User: The target is a bacterial cytoplasmic protein, or possibly one domain of it.

Its sequence is: MGIKELLPIGSVVLLEGGEKKLMIFGIKQTADDVEYDYIGVIYPEGNLGNDQGQFFFQHEDIKEVIFKGYEDDERENFIGRLADFYAKQG

The starting minibinder is: SMSEEERILERLREKLMQVMRRLLGPDDDKLSREELEEILEFLERIKAFLEENFGDDNSPRAKRVKQYANGFIIAARNRLR

The two are predicted to dock like this:
Amino acid sequence: MGIKELLPIGSVVLLEGGEKKLMIFGIKQTADDVEYDYIGVIYPEGNLGNDQGQFFFQHEDIKEVIFKGYEDDERENFIGRLADFYAKQG
Amino acid sequence: SMSEEERILERLREKLMQVMRRLLGPDDDKLSREELEEILEFLERIKAFLEENFGDDNSPRAKRVKQYANGFIIAARNRLR
Repeated sequence: MGIKELLPIGSVVLLEGGEKKLMIFGIKQTADDVEYDYIGVIYPEGNLGNDQGQFFFQHEDIKEVIFKGYEDDERENFIGRLADFYAKQG
Repeated sequence: SMSEEERILERLREKLMQVMRRLLGPDDDKLSREELEEILEFLERIKAFLEENFGDDNSPRAKRVKQYANGFIIAARNRLR
């Protein structure tokens, strides 16, 4: 899965096997030495001041993209730099 | 045809998908603290089994099962805090 193919934060998705939607709020997150493509929060509750609604997952877990998050030049520049970083790690 | 190791991993993947359905189920099917504790114990048994029997297995199938177990444990623990 290429870095530039990752969904933007703010995207709302449904995972294979899940009925609650998740909103993506982070990409390329590491938890307990495992790297995940995404971290999301239960939609529509979001962050209620704790981690209870958070969920780590991979792009291939996504069954449906309900809403694709906001994209602009700042996001494009960031994702390009991130892709360059991962390409150099080889 | 799948090897025995591949069949075991696929069975674990199916069990982990059932856990995902419980963790991301509809609002009117919320989990009790007791149910979350049962899920966490089950997940920790799966994690221990993977470490003992598949610790050196870096195949895509083994990695996926390990990723599910790790992420679901974190999710369950967060809800129990």

What is the site like?

Expert: Target strands supply Leu15, Leu22, Tyr36, Phe55 and Phe56, bordered by charged residues including Lys20, Asp51, Glu60 and Asp61. The binder meets them with helix 1, the following loop and helix 3. Every structure and binding outcome here is computed, not measured.

User: What happens with the binder replacements M20K and R64M?

Expert: Met20 in helix 1 touches target Leu15, and Arg64 in helix 3 forms salt bridges with target Glu60 and Asp61. Predicted binding is weaker. The new lysine adds a hydrogen bond to the target's Glu16 backbone, but Met64 makes no lasting contact. Losing the charge pairing may be the cost, though neither replacement is tested alone.

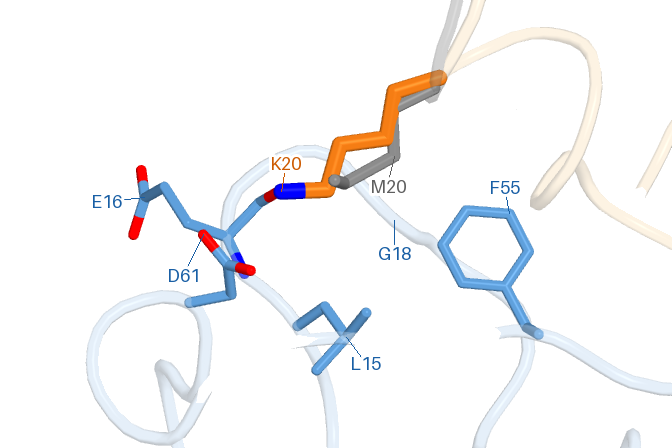
M20K near target Leu15, Glu16 and Phe55, with the old side chain gray, the new one orange and target residues blue. Throughout, dashed lines are the polar contacts of just the one model drawn; a bond that most other predictions lack is treated as absent in the text.

User: What about I74F?

Expert: Ile74 in helix 3 rests against target Phe56. Predicted binding is essentially unchanged. The ring also reaches target Gln54, but binder Phe72 loses target Phe55, so gains and losses may cancel. The starting sequence remains the working design.

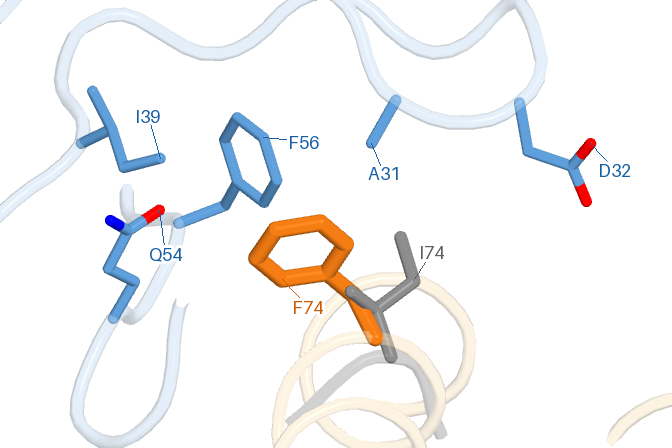
I74F with target Gln54 and Phe56.

User: And R79K with R81Y?

Expert: Arg79 in helix 3 hydrogen-bonds to the target's Gln52 backbone, and the terminal Arg81 pairs with target Asp51. This mutant is predicted to impair binding. Both new residues merely graze Gln52, and neutral tyrosine cannot form the salt bridge, which probably contributes.

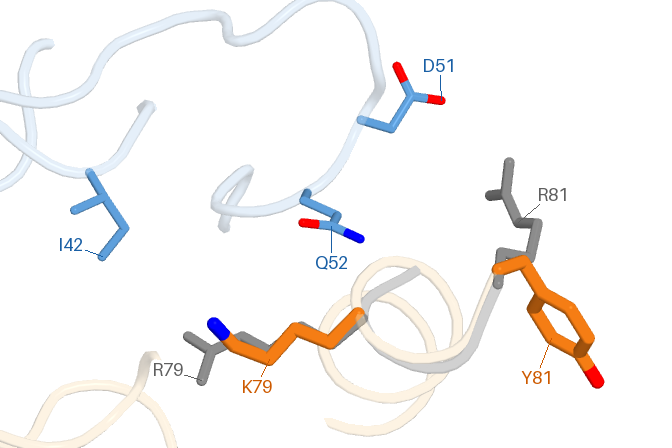
R79K and R81Y with target Asp51 and Gln52.

User: How does L23A fare?

Expert: Leu23 in helix 1 lies against target Phe55. Predicted binding is far weaker, and the binder has no reliable placement. Alanine is probably too short to cover the ring or support the surrounding binder structure.

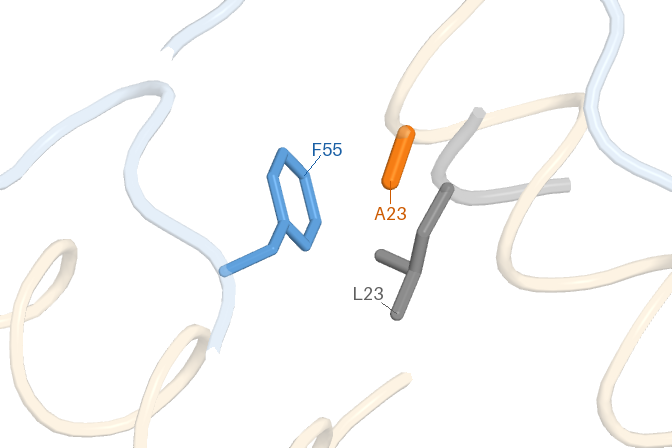
L23A with target Phe55.

User: And L23M?

Expert: This replaces the same leucine beside target Phe55, and is predicted to impair binding greatly. Methionine still touches the ring, while binder Asp27 loses its salt bridge to target Lys20. The contacts hardly explain so large a drop, but both mutants suggest that leucine's branched shape matters.

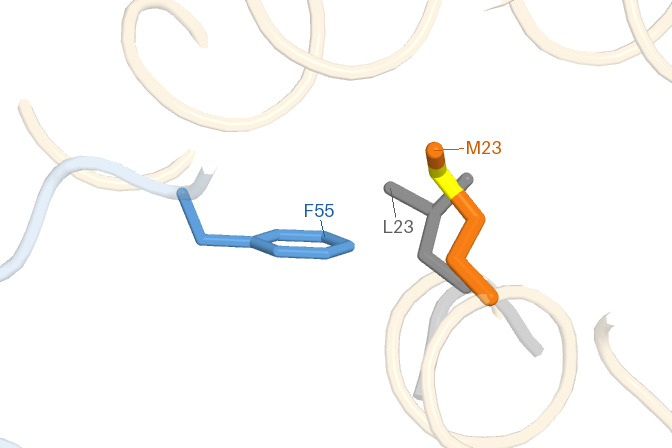
L23M with target Phe55.

User: What does R21K do?

Expert: Arg21 in helix 1 touches Gly17 in a target loop. The replacement is predicted to improve binding and enters the working design. Lysine keeps the charge but only brushes Gly17, and binder Arg79 loses its hydrogen bond, so the contacts do not explain the gain.

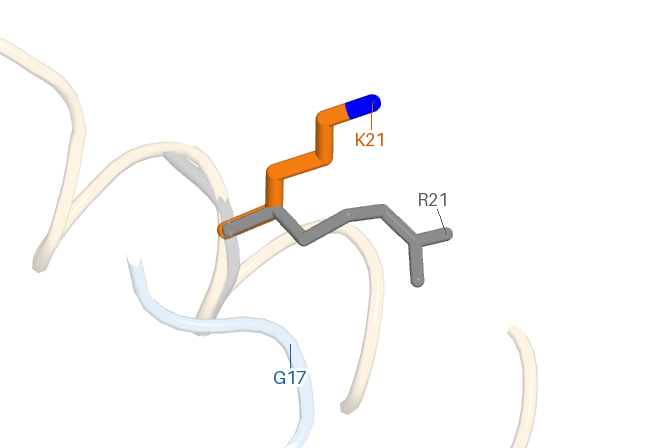
R21K with target Gly17.

User: What about D27A, N70E and R79T together?

Expert: Loop residue Asp27 pairs with target Lys20. Asn70 in helix 3 hydrogen-bonds to target Tyr36 and the Ala31 backbone, and Arg79 touches target Gln52. Predicted binding is much weaker, with no dependable arrangement of the complex. Removing a salt bridge and placing glutamate near target Asp32 could both hurt.

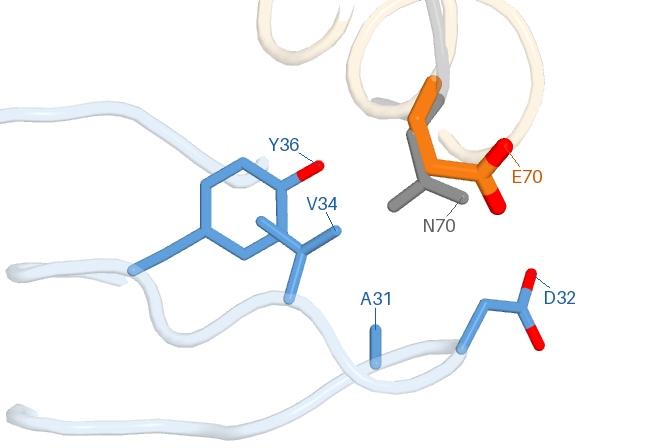
N70E with target Ala31, Asp32, Val34 and Tyr36.

User: And K21Y, L24D and I74W?

Expert: Lys21 skims target Gly17, and Ile74 meets target Phe56. Leu24 in helix 1 nestles among target Leu15, Leu22 and Phe55, making backbone hydrogen bonds to target Glu19 and Lys20. The mutant is predicted to impair binding severely, and its position is uncertain. Burying aspartate in that hydrophobic patch is a likely cause, though the new aromatic rings may contribute.

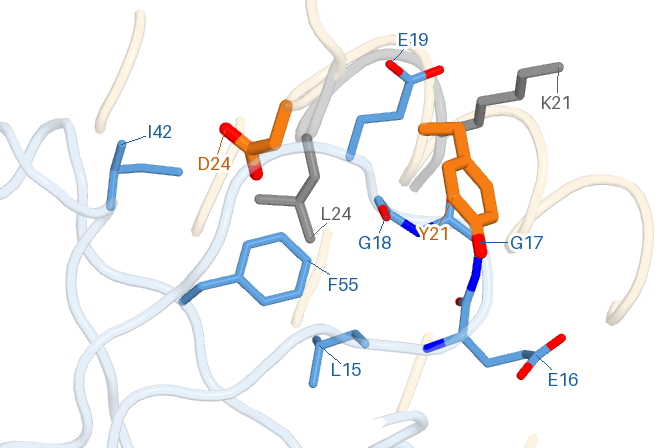
L24D and K21Y, laid onto the earlier design's pose, near target Leu15, Gly17 and Phe55.

User: How about Q67G with I74E?

Expert: Gln67 in helix 3 hydrogen-bonds to target Gln58 and, through its backbone, to target Tyr36. Ile74 covers target Phe56. Predicted binding is far weaker, and no trustworthy complex emerges. Glycine removes a hydrogen-bonding side chain and may loosen the helix, while glutamate probably suits the aromatic surface poorly.

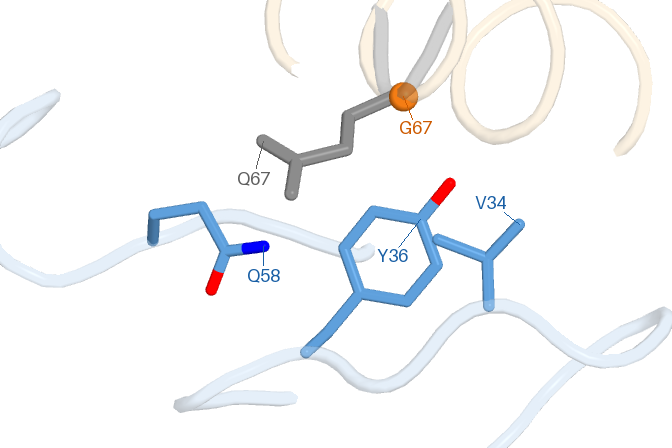
Q67G, laid onto the earlier design's pose, with target Val34, Tyr36 and Gln58.

User: What do P26D, Y68K and G71Q do?

Expert: Loop residue Pro26 touches target Glu19. In helix 3, Tyr68 hydrogen-bonds to target Asp61, and the Gly71 backbone to target Tyr36. Together the replacements are predicted to impair binding greatly. Lys68 pairs with Asp61, but Asp26 brings negative charge beside Glu19. Gln71 presses against target Tyr36, Phe55, Phe56 and Phe57, while binder Asn70 loses contacts. Repulsion and crowding may outweigh the added interactions.

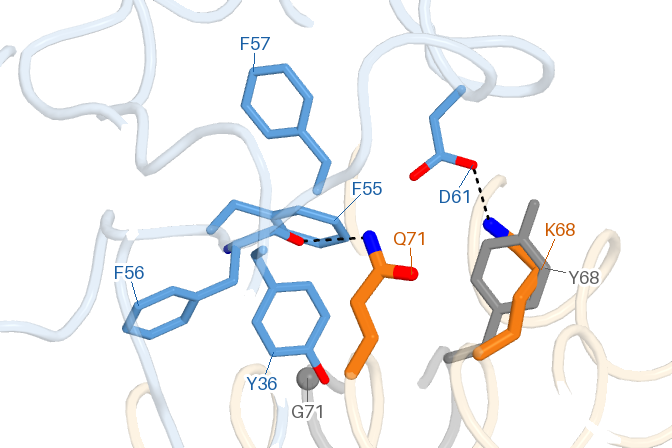
G71Q and Y68K with target Tyr36, Phe55, Phe56, Phe57 and Asp61.

User: And K15R, Y68R and F72L?

Expert: Lys15 in helix 1 has no stable target contact, Tyr68 bonds to target Asp61, and Phe72 in helix 3 meets target Phe55. Predicted binding is weaker. Arg15 stays clear of the target and Arg68 pairs with target Glu16 and Asp61, but Leu72 falls short of Phe55. That lost aromatic contact is a plausible cause.

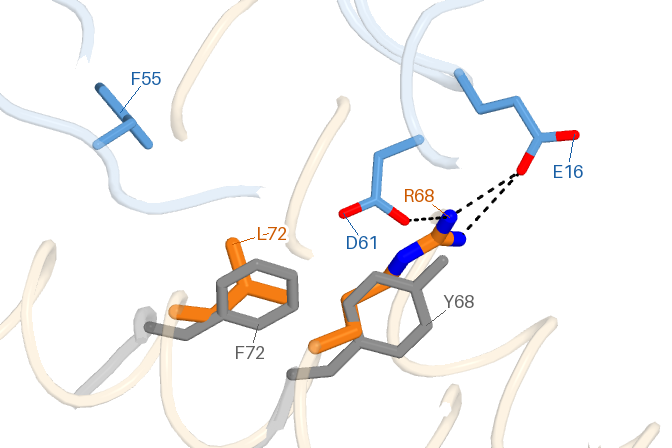
Y68R and F72L with target Glu16, Phe55 and Asp61.

User: What about R64K with A75L?

Expert: Arg64 bridges target Glu60 and Asp61, and Ala75 in helix 3 sits against target Phe55. Predicted binding is much weaker, with no convincing docked position. Lysine may span the acids less well, or leucine may overfill a tight space.

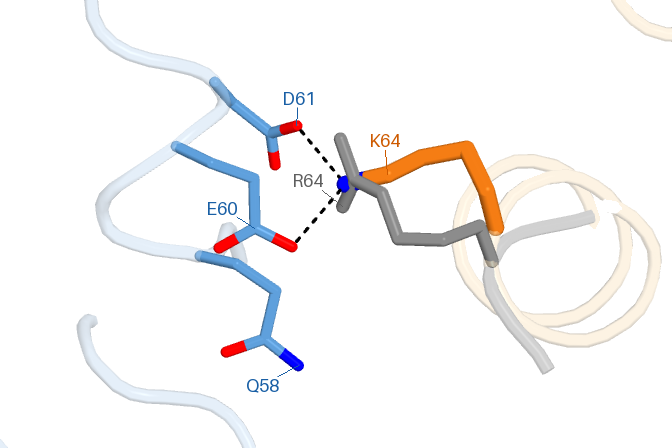
R64K with target Gln58, Glu60 and Asp61.

User: And M20I with N78R?

Expert: In the working design, Met20 touches target Phe55, and Asn78 in helix 3 hydrogen-bonds to the target's Asp51 backbone. The pair is predicted to improve binding, and both are carried forward. Ile20 touches target Gly17. Arg78 forms a salt bridge with Asp51, hydrogen-bonds to target Gln52 and Gln54, and lies along target Phe56. Its length and charge seem well suited there, although its share of the gain is not isolated.

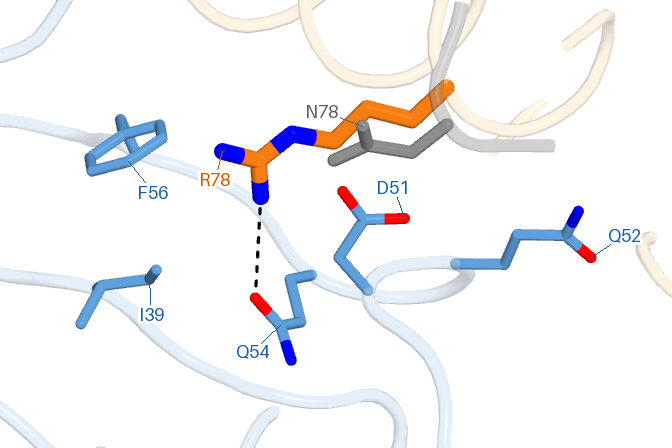
N78R with target Asp51, Gln52, Gln54 and Phe56.

User: What does D28Y do?

Expert: Asp28 in the loop touches target Lys20. Predicted binding stays about the same, and the replacement is not kept at this point. Tyrosine also reaches target Ile42 and Phe55, but the extra coverage may only make up for losing a negative charge near the lysine.

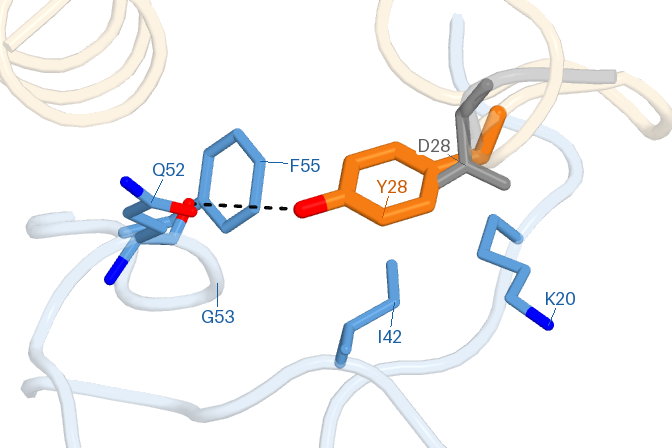
D28Y with target Lys20, Ile42 and Phe55.

User: How about F72L with R81K?

Expert: Phe72 contacts target Phe55, and Arg81 pairs with target Asp51. This mutant is predicted to impair binding. Lys81 preserves the salt bridge, whereas Leu72 again loses the target. Both F72L mutants thus point toward the ring mattering, though neither isolates it.

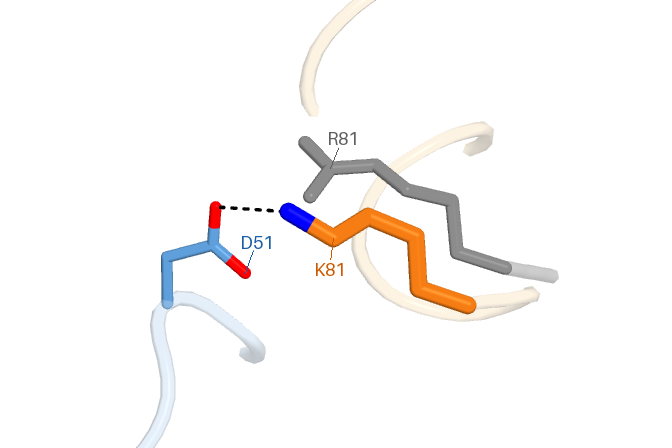
R81K with target Asp51.

User: And D28Y, Y68R and G71A together?

Expert: Asp28 touches target Lys20. Tyr68 now contacts target Leu15, Asp61 and the Glu16 backbone, and the Gly71 backbone bonds to target Tyr36. Predicted binding is stronger, and all three join the working design. Tyr28 meets target Lys20 and Ile42 and hydrogen-bonds to target Glu45, while Arg68 pairs with Asp61. Ala71 keeps the backbone bond and fits against Tyr36 and target Phe56, perhaps filling a small gap and steadying the helix. D28Y alone changes little and Y68R also appears in a mutant with weaker predicted binding, so G71A is a plausible but unproven contributor.

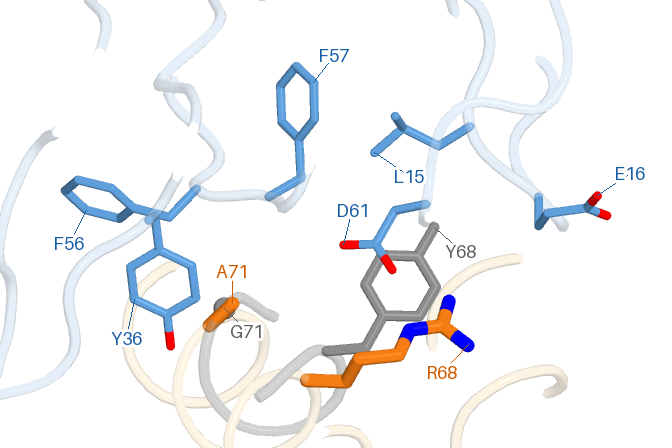
Y68R and G71A with target Tyr36, Phe56 and Asp61.

User: Which design comes out best overall?

Expert: The one carrying M20I, R21K, D28Y, Y68R, G71A and N78R. Its predicted binding is far stronger than the starting design's, and its interface is modelled with confidence.

Its sequence is: SMSEEERILERLREKLMQVIKRLLGPDYDKLSREELEEILEFLERIKAFLEENFGDDNSPRAKRVKQRANAFIIAARRRLR

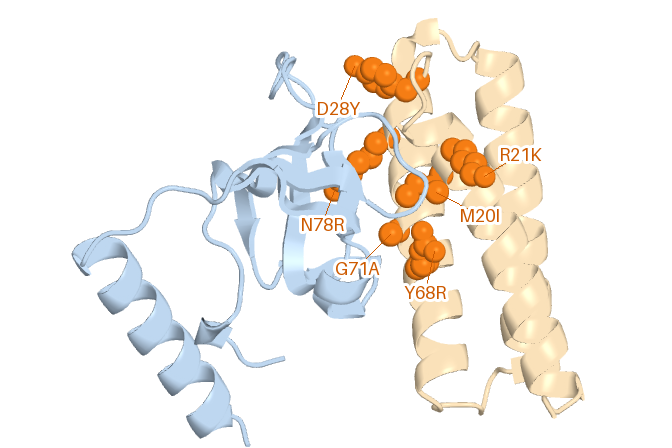
The whole final complex, with the target pale blue, the binder pale orange and side chains that differ from the start as orange spheres.

User: So what does this target want from a binder?

Expert: The predictions favor a closely fitted hydrophobic center. Binder Ile20, Leu23, Leu24, Phe72 and Ala75 surround target Phe55, with the clearest evidence for leucine at 23. Beside target Phe56, they favor a small alanine at binder position 71 and isoleucine or phenylalanine at 74.

Around that center, they favor arginines at binder positions 64 and 68 facing the target's Glu60 and Asp61 patch, and at 78 and 81 facing target Asp51. Binder Gln67 and Asn70 supply hydrogen bonds around target Tyr36, and lysine is preferred to arginine at binder position 21.

They argue against acidic binder residues at 24, 26, 70 or 74, larger side chains than alanine at 71 or 75, and giving up Arg64 or Phe72, although these warnings all come from combined replacements. Extra contacts alone do not ensure stronger predicted binding, so shape and charge need to match the surface they face.